Editing a minibinder against a lipoyl-binding domain

The target was a lipoyl-binding domain-containing protein from Pseudomonadota: MERLAWREPLADGTAALTKEELMDLEITVPDLGEESPEATFVGWLKSVGEPVRAGEAIAEVMTQKVNLEVASPADGVLHAQLVEPEQTVAPGAVIGTVRTP

The starting design was a 78-residue minibinder: SIEREFEREVEEIIEDFRREIEEGRDKREAAREAMERMFRAMKRVRKKLERAGVSNEEIFNILLEQLRRVRRVMREYA

The predicted pose of the binder on its target:
Amino acid sequence: MERLAWREPLADGTAALTKEELMDLEITVPDLGEESPEATFVGWLKSVGEPVRAGEAIAEVMTQKVNLEVASPADGVLHAQLVEPEQTVAPGAVIGTVRTP
Amino acid sequence: SIEREFEREVEEIIEDFRREIEEGRDKREAAREAMERMFRAMKRVRKKLERAGVSNEEIFNILLEQLRRVRRVMREYA
């Protein structure tokens, strides 16, 4: 009983860790089409720590055919930037993370 | 030419970026504005070069060359 009573509040600690891990959503490179197996990372429009909205353009990549915006997957705060301009990225590659409320 | 006009526009973006930082603007905000201008310029220039019949490969190289210029400048202030 003592373990369970204390553990119920500590489940908050465990839940907080779980929530924090679940709150970090990956930002991925969109589908580039059949002709473009990879893209060049152009740059970020947001810095780490800045608020972002779901669907907001936060970065750009380019192929030989198009410049494509990368949108935030959710409302939140830009938490990590994992790539720099000129780096090659593939569809589905993780380029950063958004931390949701 | 379209390419020379693009080069001049990128130079203006770079000069404005440097001046804003020298005047005390936050580096992250100046960089964001410079990148917003760069994204718009690249999209506009791609359309112009496409209409002029320039190949996708050549267009890409033109855009990449100017992106490299901007990146070099931004690394100076990193």

The target site combined nonpolar strand residues (V42, M62), a loop from T63 to V66, and scattered glutamates (E50, E60, E69, E84, E86). The binder met it with its second helix, which carried F39, K43 and R46, and its third, which carried F60, R68 and R71. Binding was never measured; all structures and outcomes here were computed. Each variant was compared with the baseline, the best design up to that point.

After M35A+M42L+L67F, the predicted affinity for the target was lower. On the second helix, alanine lost M35's light contact with the target strand, and leucine only grazed target V42 and M62, where methionine had packed. On the third, F67 reached further, to target M62 and E86. Thinner nonpolar packing may have outweighed that gain. The starting design remained the baseline.

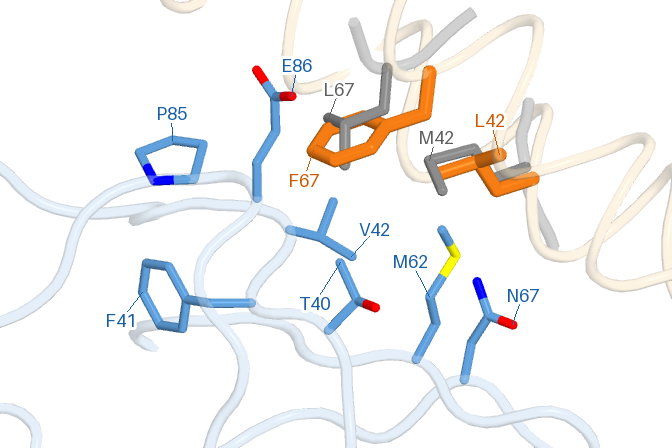
L67F and M42L near target V42, M62 and E86, with old side chains gray, new ones orange and target residues blue. Dashes in these pictures mark polar contacts in a single prediction; some don't hold up in repeat predictions, and the text doesn't count them.

Following E36V, the modelled complex was less stable. Valine packed on target L45, which the second-helix glutamate had only brushed, but binder K43 lost its salt bridge to target E60, and R28 and F39 also lost contacts. Those losses may have cost more than the new packing earned, and the edit was dropped.

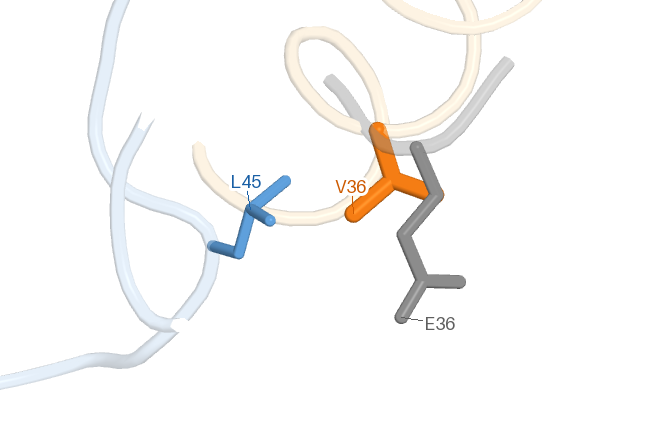
E36V beside target L45.

Introducing F60M+L64E+R68K into the third helix sharply lowered the predicted affinity. No reliable bound structure emerged. Binder F60 and L64 had both covered target M62, and R68 had paired with target E86. Putting a charge against methionine was a plausible problem, but the edits could not be separated, and none was kept.

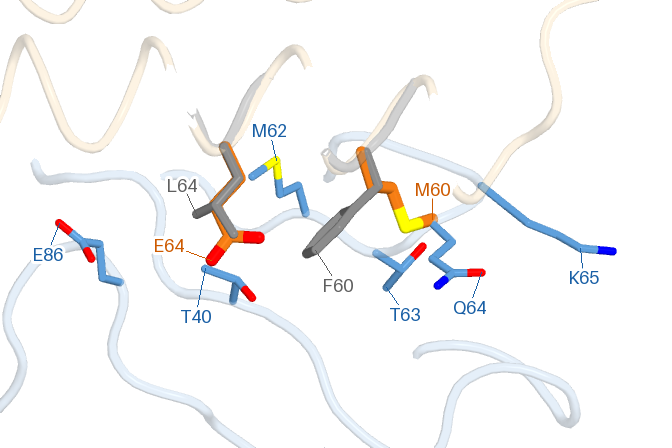
F60M and L64E laid onto the baseline pose near target T40, M62 and Q64.

For R71H, the computed result was tighter binding. The third-helix arginine had formed salt bridges with target E84 and E86; histidine gave these up, kept packing on P85 and hydrogen-bonded to E86. A compact polar ring perhaps suited this spot better than a long, flexible charged chain. This variant became the baseline.

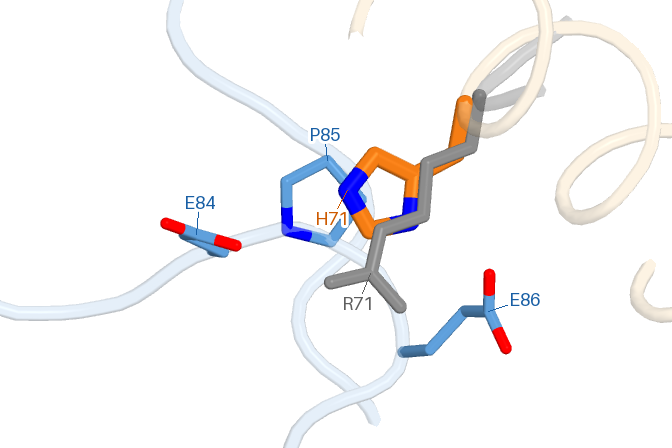
R71H with target E84, P85 and E86.

E29D+F39V+N56D made for a better binder in the prediction. Binder position 29 had no lasting target contact either way. The smaller V39 kept to target L45 and E60, releasing V42, G43 and A59, while D56 added a salt bridge to target K65. Binder L67 and H71 also gained contacts around target P85, suggesting that the helices had settled differently. No edit could claim the credit alone, and all three joined R71H in the baseline.

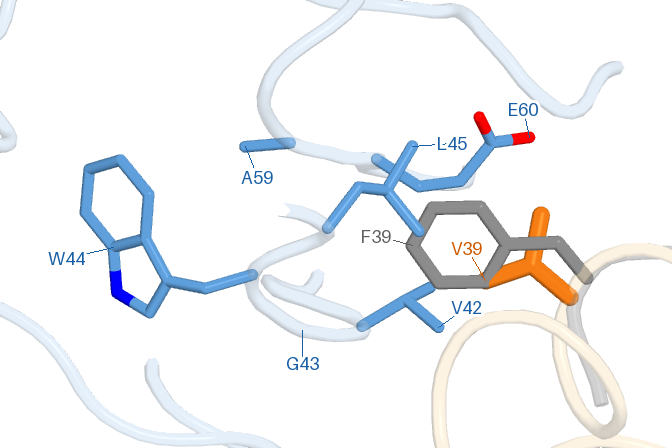
F39V among target V42, G43, L45, A59 and E60.

R40D left predicted binding essentially as it was. Neither side chain at this second-helix position held a contact with the target, which probably explained why reversing the charge mattered so little. The baseline stayed.

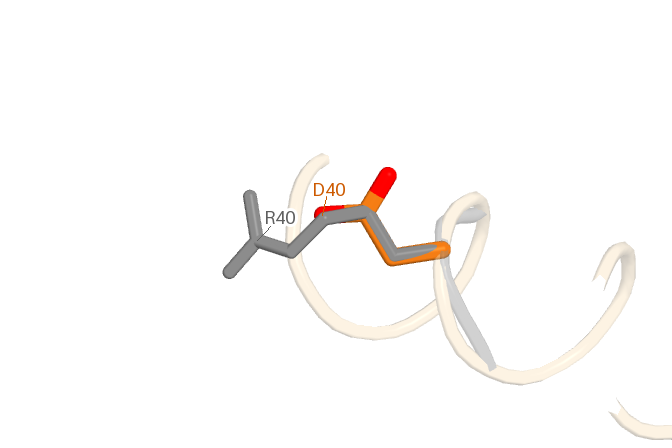
R40D, with no target residue close enough to draw.

After R68N, the computed affinity was lower. Asparagine still touched target E86 but, being short and neutral, could not replace arginine's salt bridge. Binder F60, L67 and H71 also lost contacts, although H71 found a new backbone hydrogen bond. The charge pair seemed to steady the third helix, and arginine was retained.

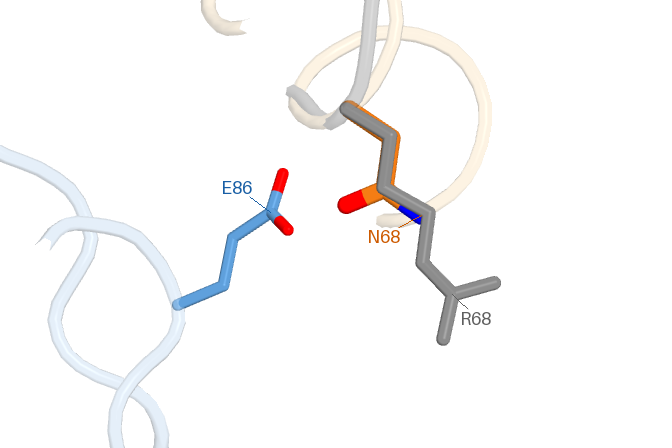
R68N beside target E86.

Following A31K, the predicted complex was about equally stable. This second-helix position made no steady target contact before or after, so the added charge apparently found no partner. The edit was not adopted.

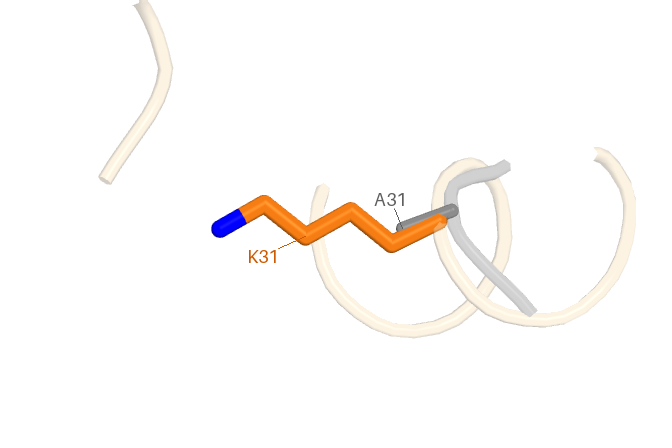
A31K, with no target residue near enough to show.

Introducing R28I+R46L+E57Y greatly lowered the modelled affinity. The variant could not be placed on the target with confidence. Binder R28 and E57 had made only glancing contacts, whereas R46 had hydrogen-bonded to the backbone of target T63, Q64 and K65, and to N67. Leucine's side chain cannot form such bonds, making R46L the likeliest cause. The baseline held.

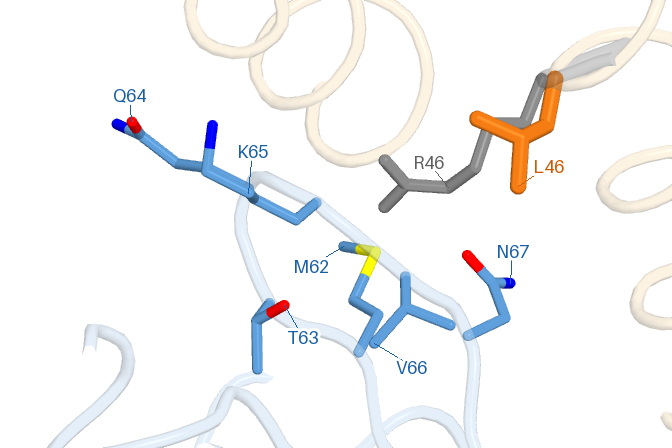
R46L laid onto the baseline pose beside target T63 to N67.

For R46I+L67D+R68K, the computed result was far weaker binding. Again there was no trustworthy pose. Isoleucine removed binder R46's hydrogen-bonding group, aspartate put a charge where binder L67 had packed on target V42 and P85, and lysine altered the partner of target E86. Any of these could have contributed, and all were discarded.

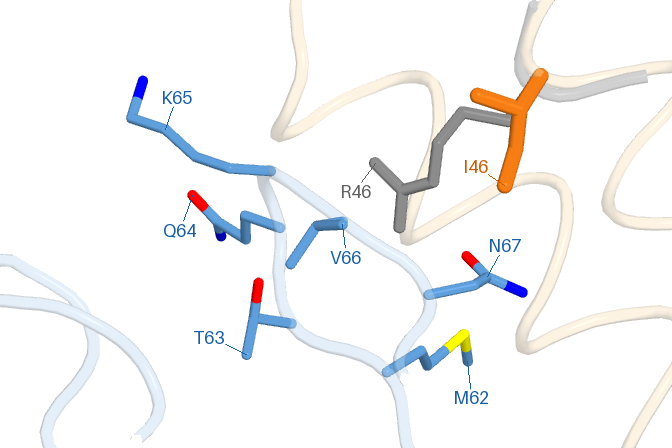
R46I laid onto the baseline pose near target T63 to N67.

K43R+L49F+E57K made for a binder predicted to be much the same. Binder R43 kept lysine's salt bridge to target E60 and its packing on N67, but not the bridge to E69. Binder position 49 stayed clear of the target, and 57 still only skimmed Q64. Keeping a positive charge by target E60 may have been enough. The baseline was unchanged.

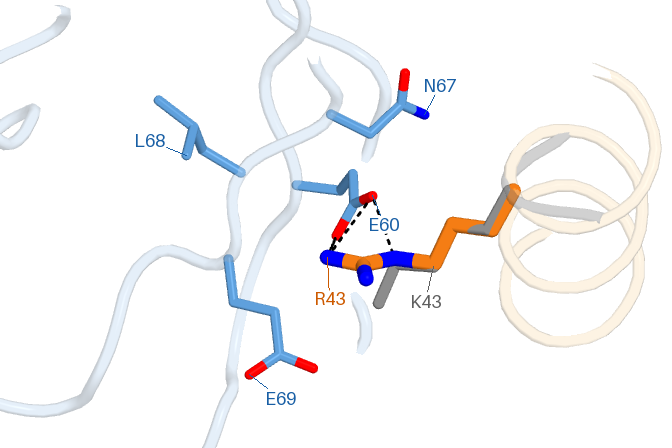
K43R with target E60, N67 and E69.

What R28Y+L63H+H71Y did was reduce predicted binding. Binder Y28 stayed marginal, and H63 put a polar ring where leucine had lain on target M62. Y71 packed along target E84 to E86 but lost histidine's hydrogen bonds to E86 and the P85 backbone. Binder M42, K43 and R46 also lost contacts. Either the polarity at 63 or the bulk at 71 might have unsettled the fit, and the variant was set aside.

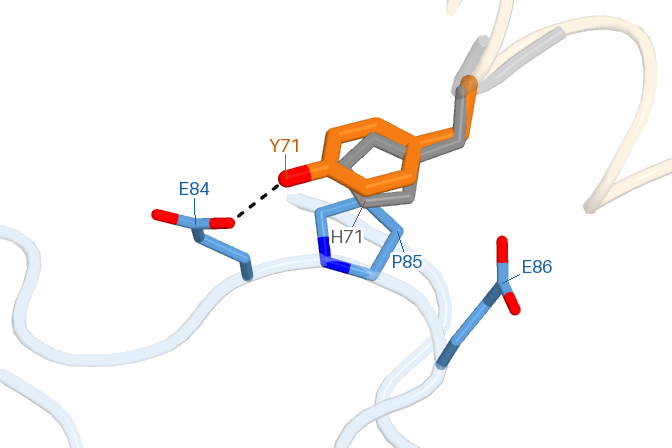
H71Y against target E84, P85 and E86.

After K27V, the modelled affinity was about the same. Neither lysine nor valine at this second-helix position engaged the target, so the interface presumably had little to lose. Lysine stayed in the baseline.

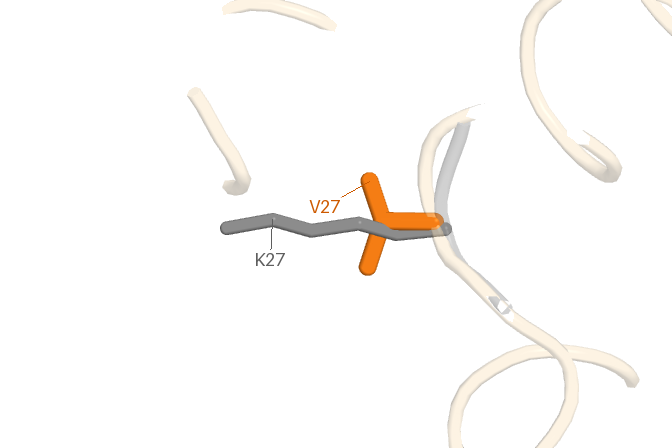
K27V, with no target residue within drawing range.

Following E36W, the computed complex was about as stable as before. Tryptophan packed on target L45, as valine had earlier, this time without losses elsewhere. Extra packing from binder position 36 had thus helped in neither case, although the two edits had different baselines. This one was not kept either.

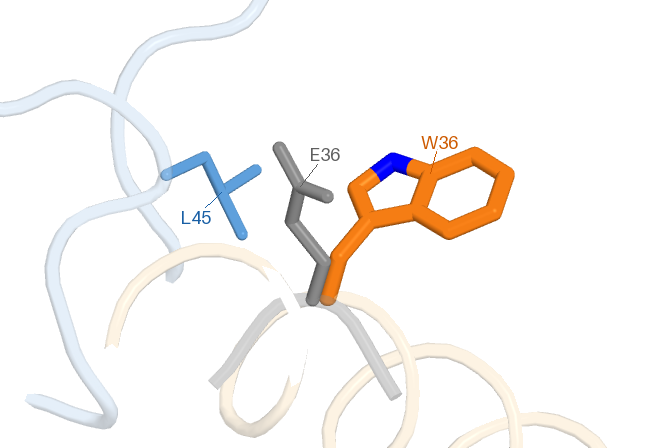
E36W beside target L45.

Introducing R32E+R46Y+L64F lowered the predicted affinity drastically. No dependable pose was found. Binder R32 had paired with target E50, which glutamate would be expected to repel. Tyrosine was unlikely to reproduce binder R46's hydrogen bonds to the target loop, and phenylalanine added bulk over target M62. The blame could not be divided, and the baseline stood.

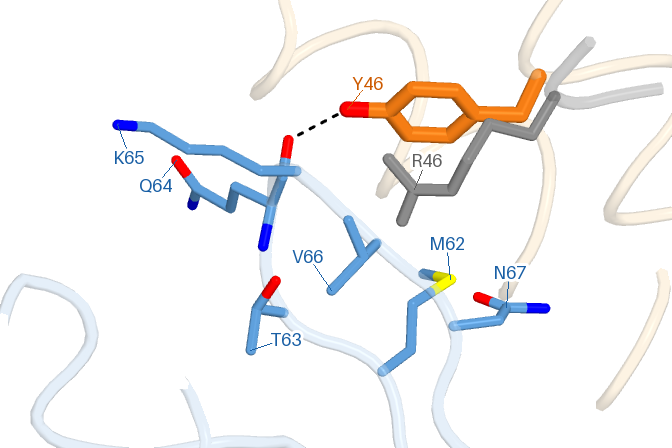
R46Y near target M62 and T63 to N67.

For K43M+E57H+F60S, the computed result was weaker binding. Binder M43 lost lysine's salt bridges to target E60 and E69. Binder S60 touched only target Q64, where phenylalanine had also covered T40, M62 and T63. A new hydrogen bond from binder H57 to target Q64 apparently could not offset the lost charge and packing, and the edits were dropped.

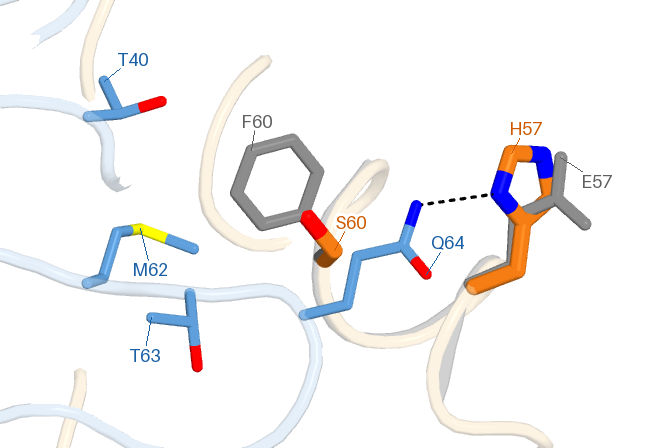
F60S and E57H near target T40, M62, T63 and Q64.

R28A made for an essentially unchanged binder in the prediction. Arginine and alanine alike only grazed target S47, suggesting that the long side chain added little at this edge of the second helix. The edit was not carried forward.

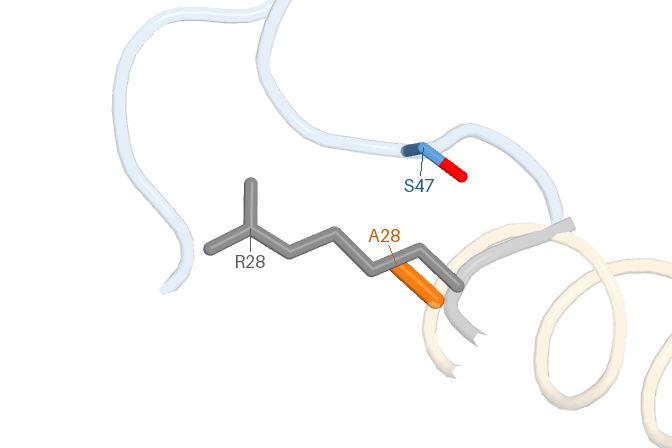
R28A beside target S47.

D56T left expected binding about where it was. Threonine, on the third helix, still packed on target Q64 but lacked the salt bridge to K65. That bridge therefore looked dispensable, and was a doubtful explanation for the earlier gain from E29D+F39V+N56D. Aspartate was retained.

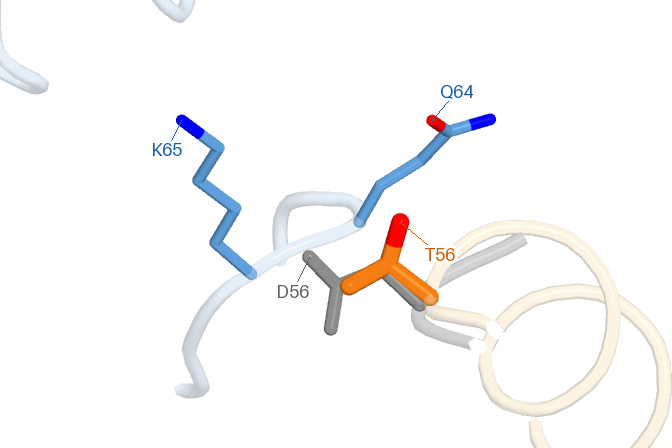
D56T with target Q64 and K65.

The best design overall carried E29D+F39V+N56D+R71H. It was predicted to bind far better than the starting design, with a confidently modelled interface: SIEREFEREVEEIIEDFRREIEEGRDKRDAAREAMERMVRAMKRVRKKLERAGVSDEEIFNILLEQLRRVHRVMREYA

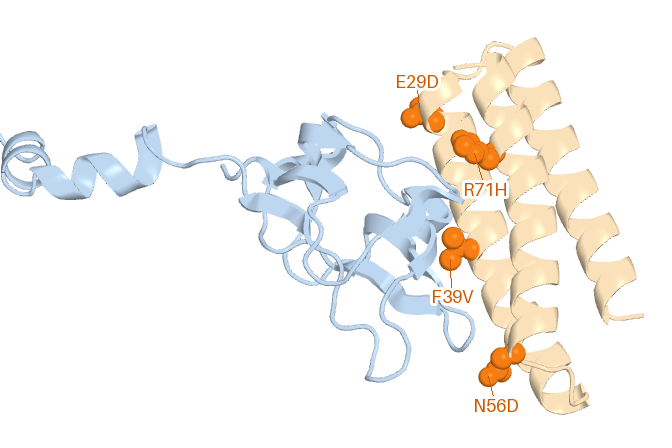
The whole final complex, with the target pale blue, the binder pale orange and side chains that differ from the start as orange spheres.

The predictions favored a nonpolar core, with binder M35, M42, F60, L63, L64 and L67 covering the patch around target V42 and M62. Beside it they favored arginine at binder position 46, hydrogen-bonding to the target's T63 to K65 backbone. Every variant replacing that arginine fared far worse, though each carried other edits too.

Around the core, the predictions favored positive binder residues facing target glutamates: R32 at E50, lysine or arginine at 43 by E60, and R68 at E86, the last supported by a single edit. Histidine was preferred to arginine at binder 71, and valine at 39 belonged to an improving combination. Binder positions 27, 28, 31, 40 and 56 tolerated the single edits tried, while extra packing from 36 earned nothing. The changes to avoid, judging mostly from combined edits, were polar, charged or smaller side chains in the core, the loss of those positive charges, and any replacement of R46.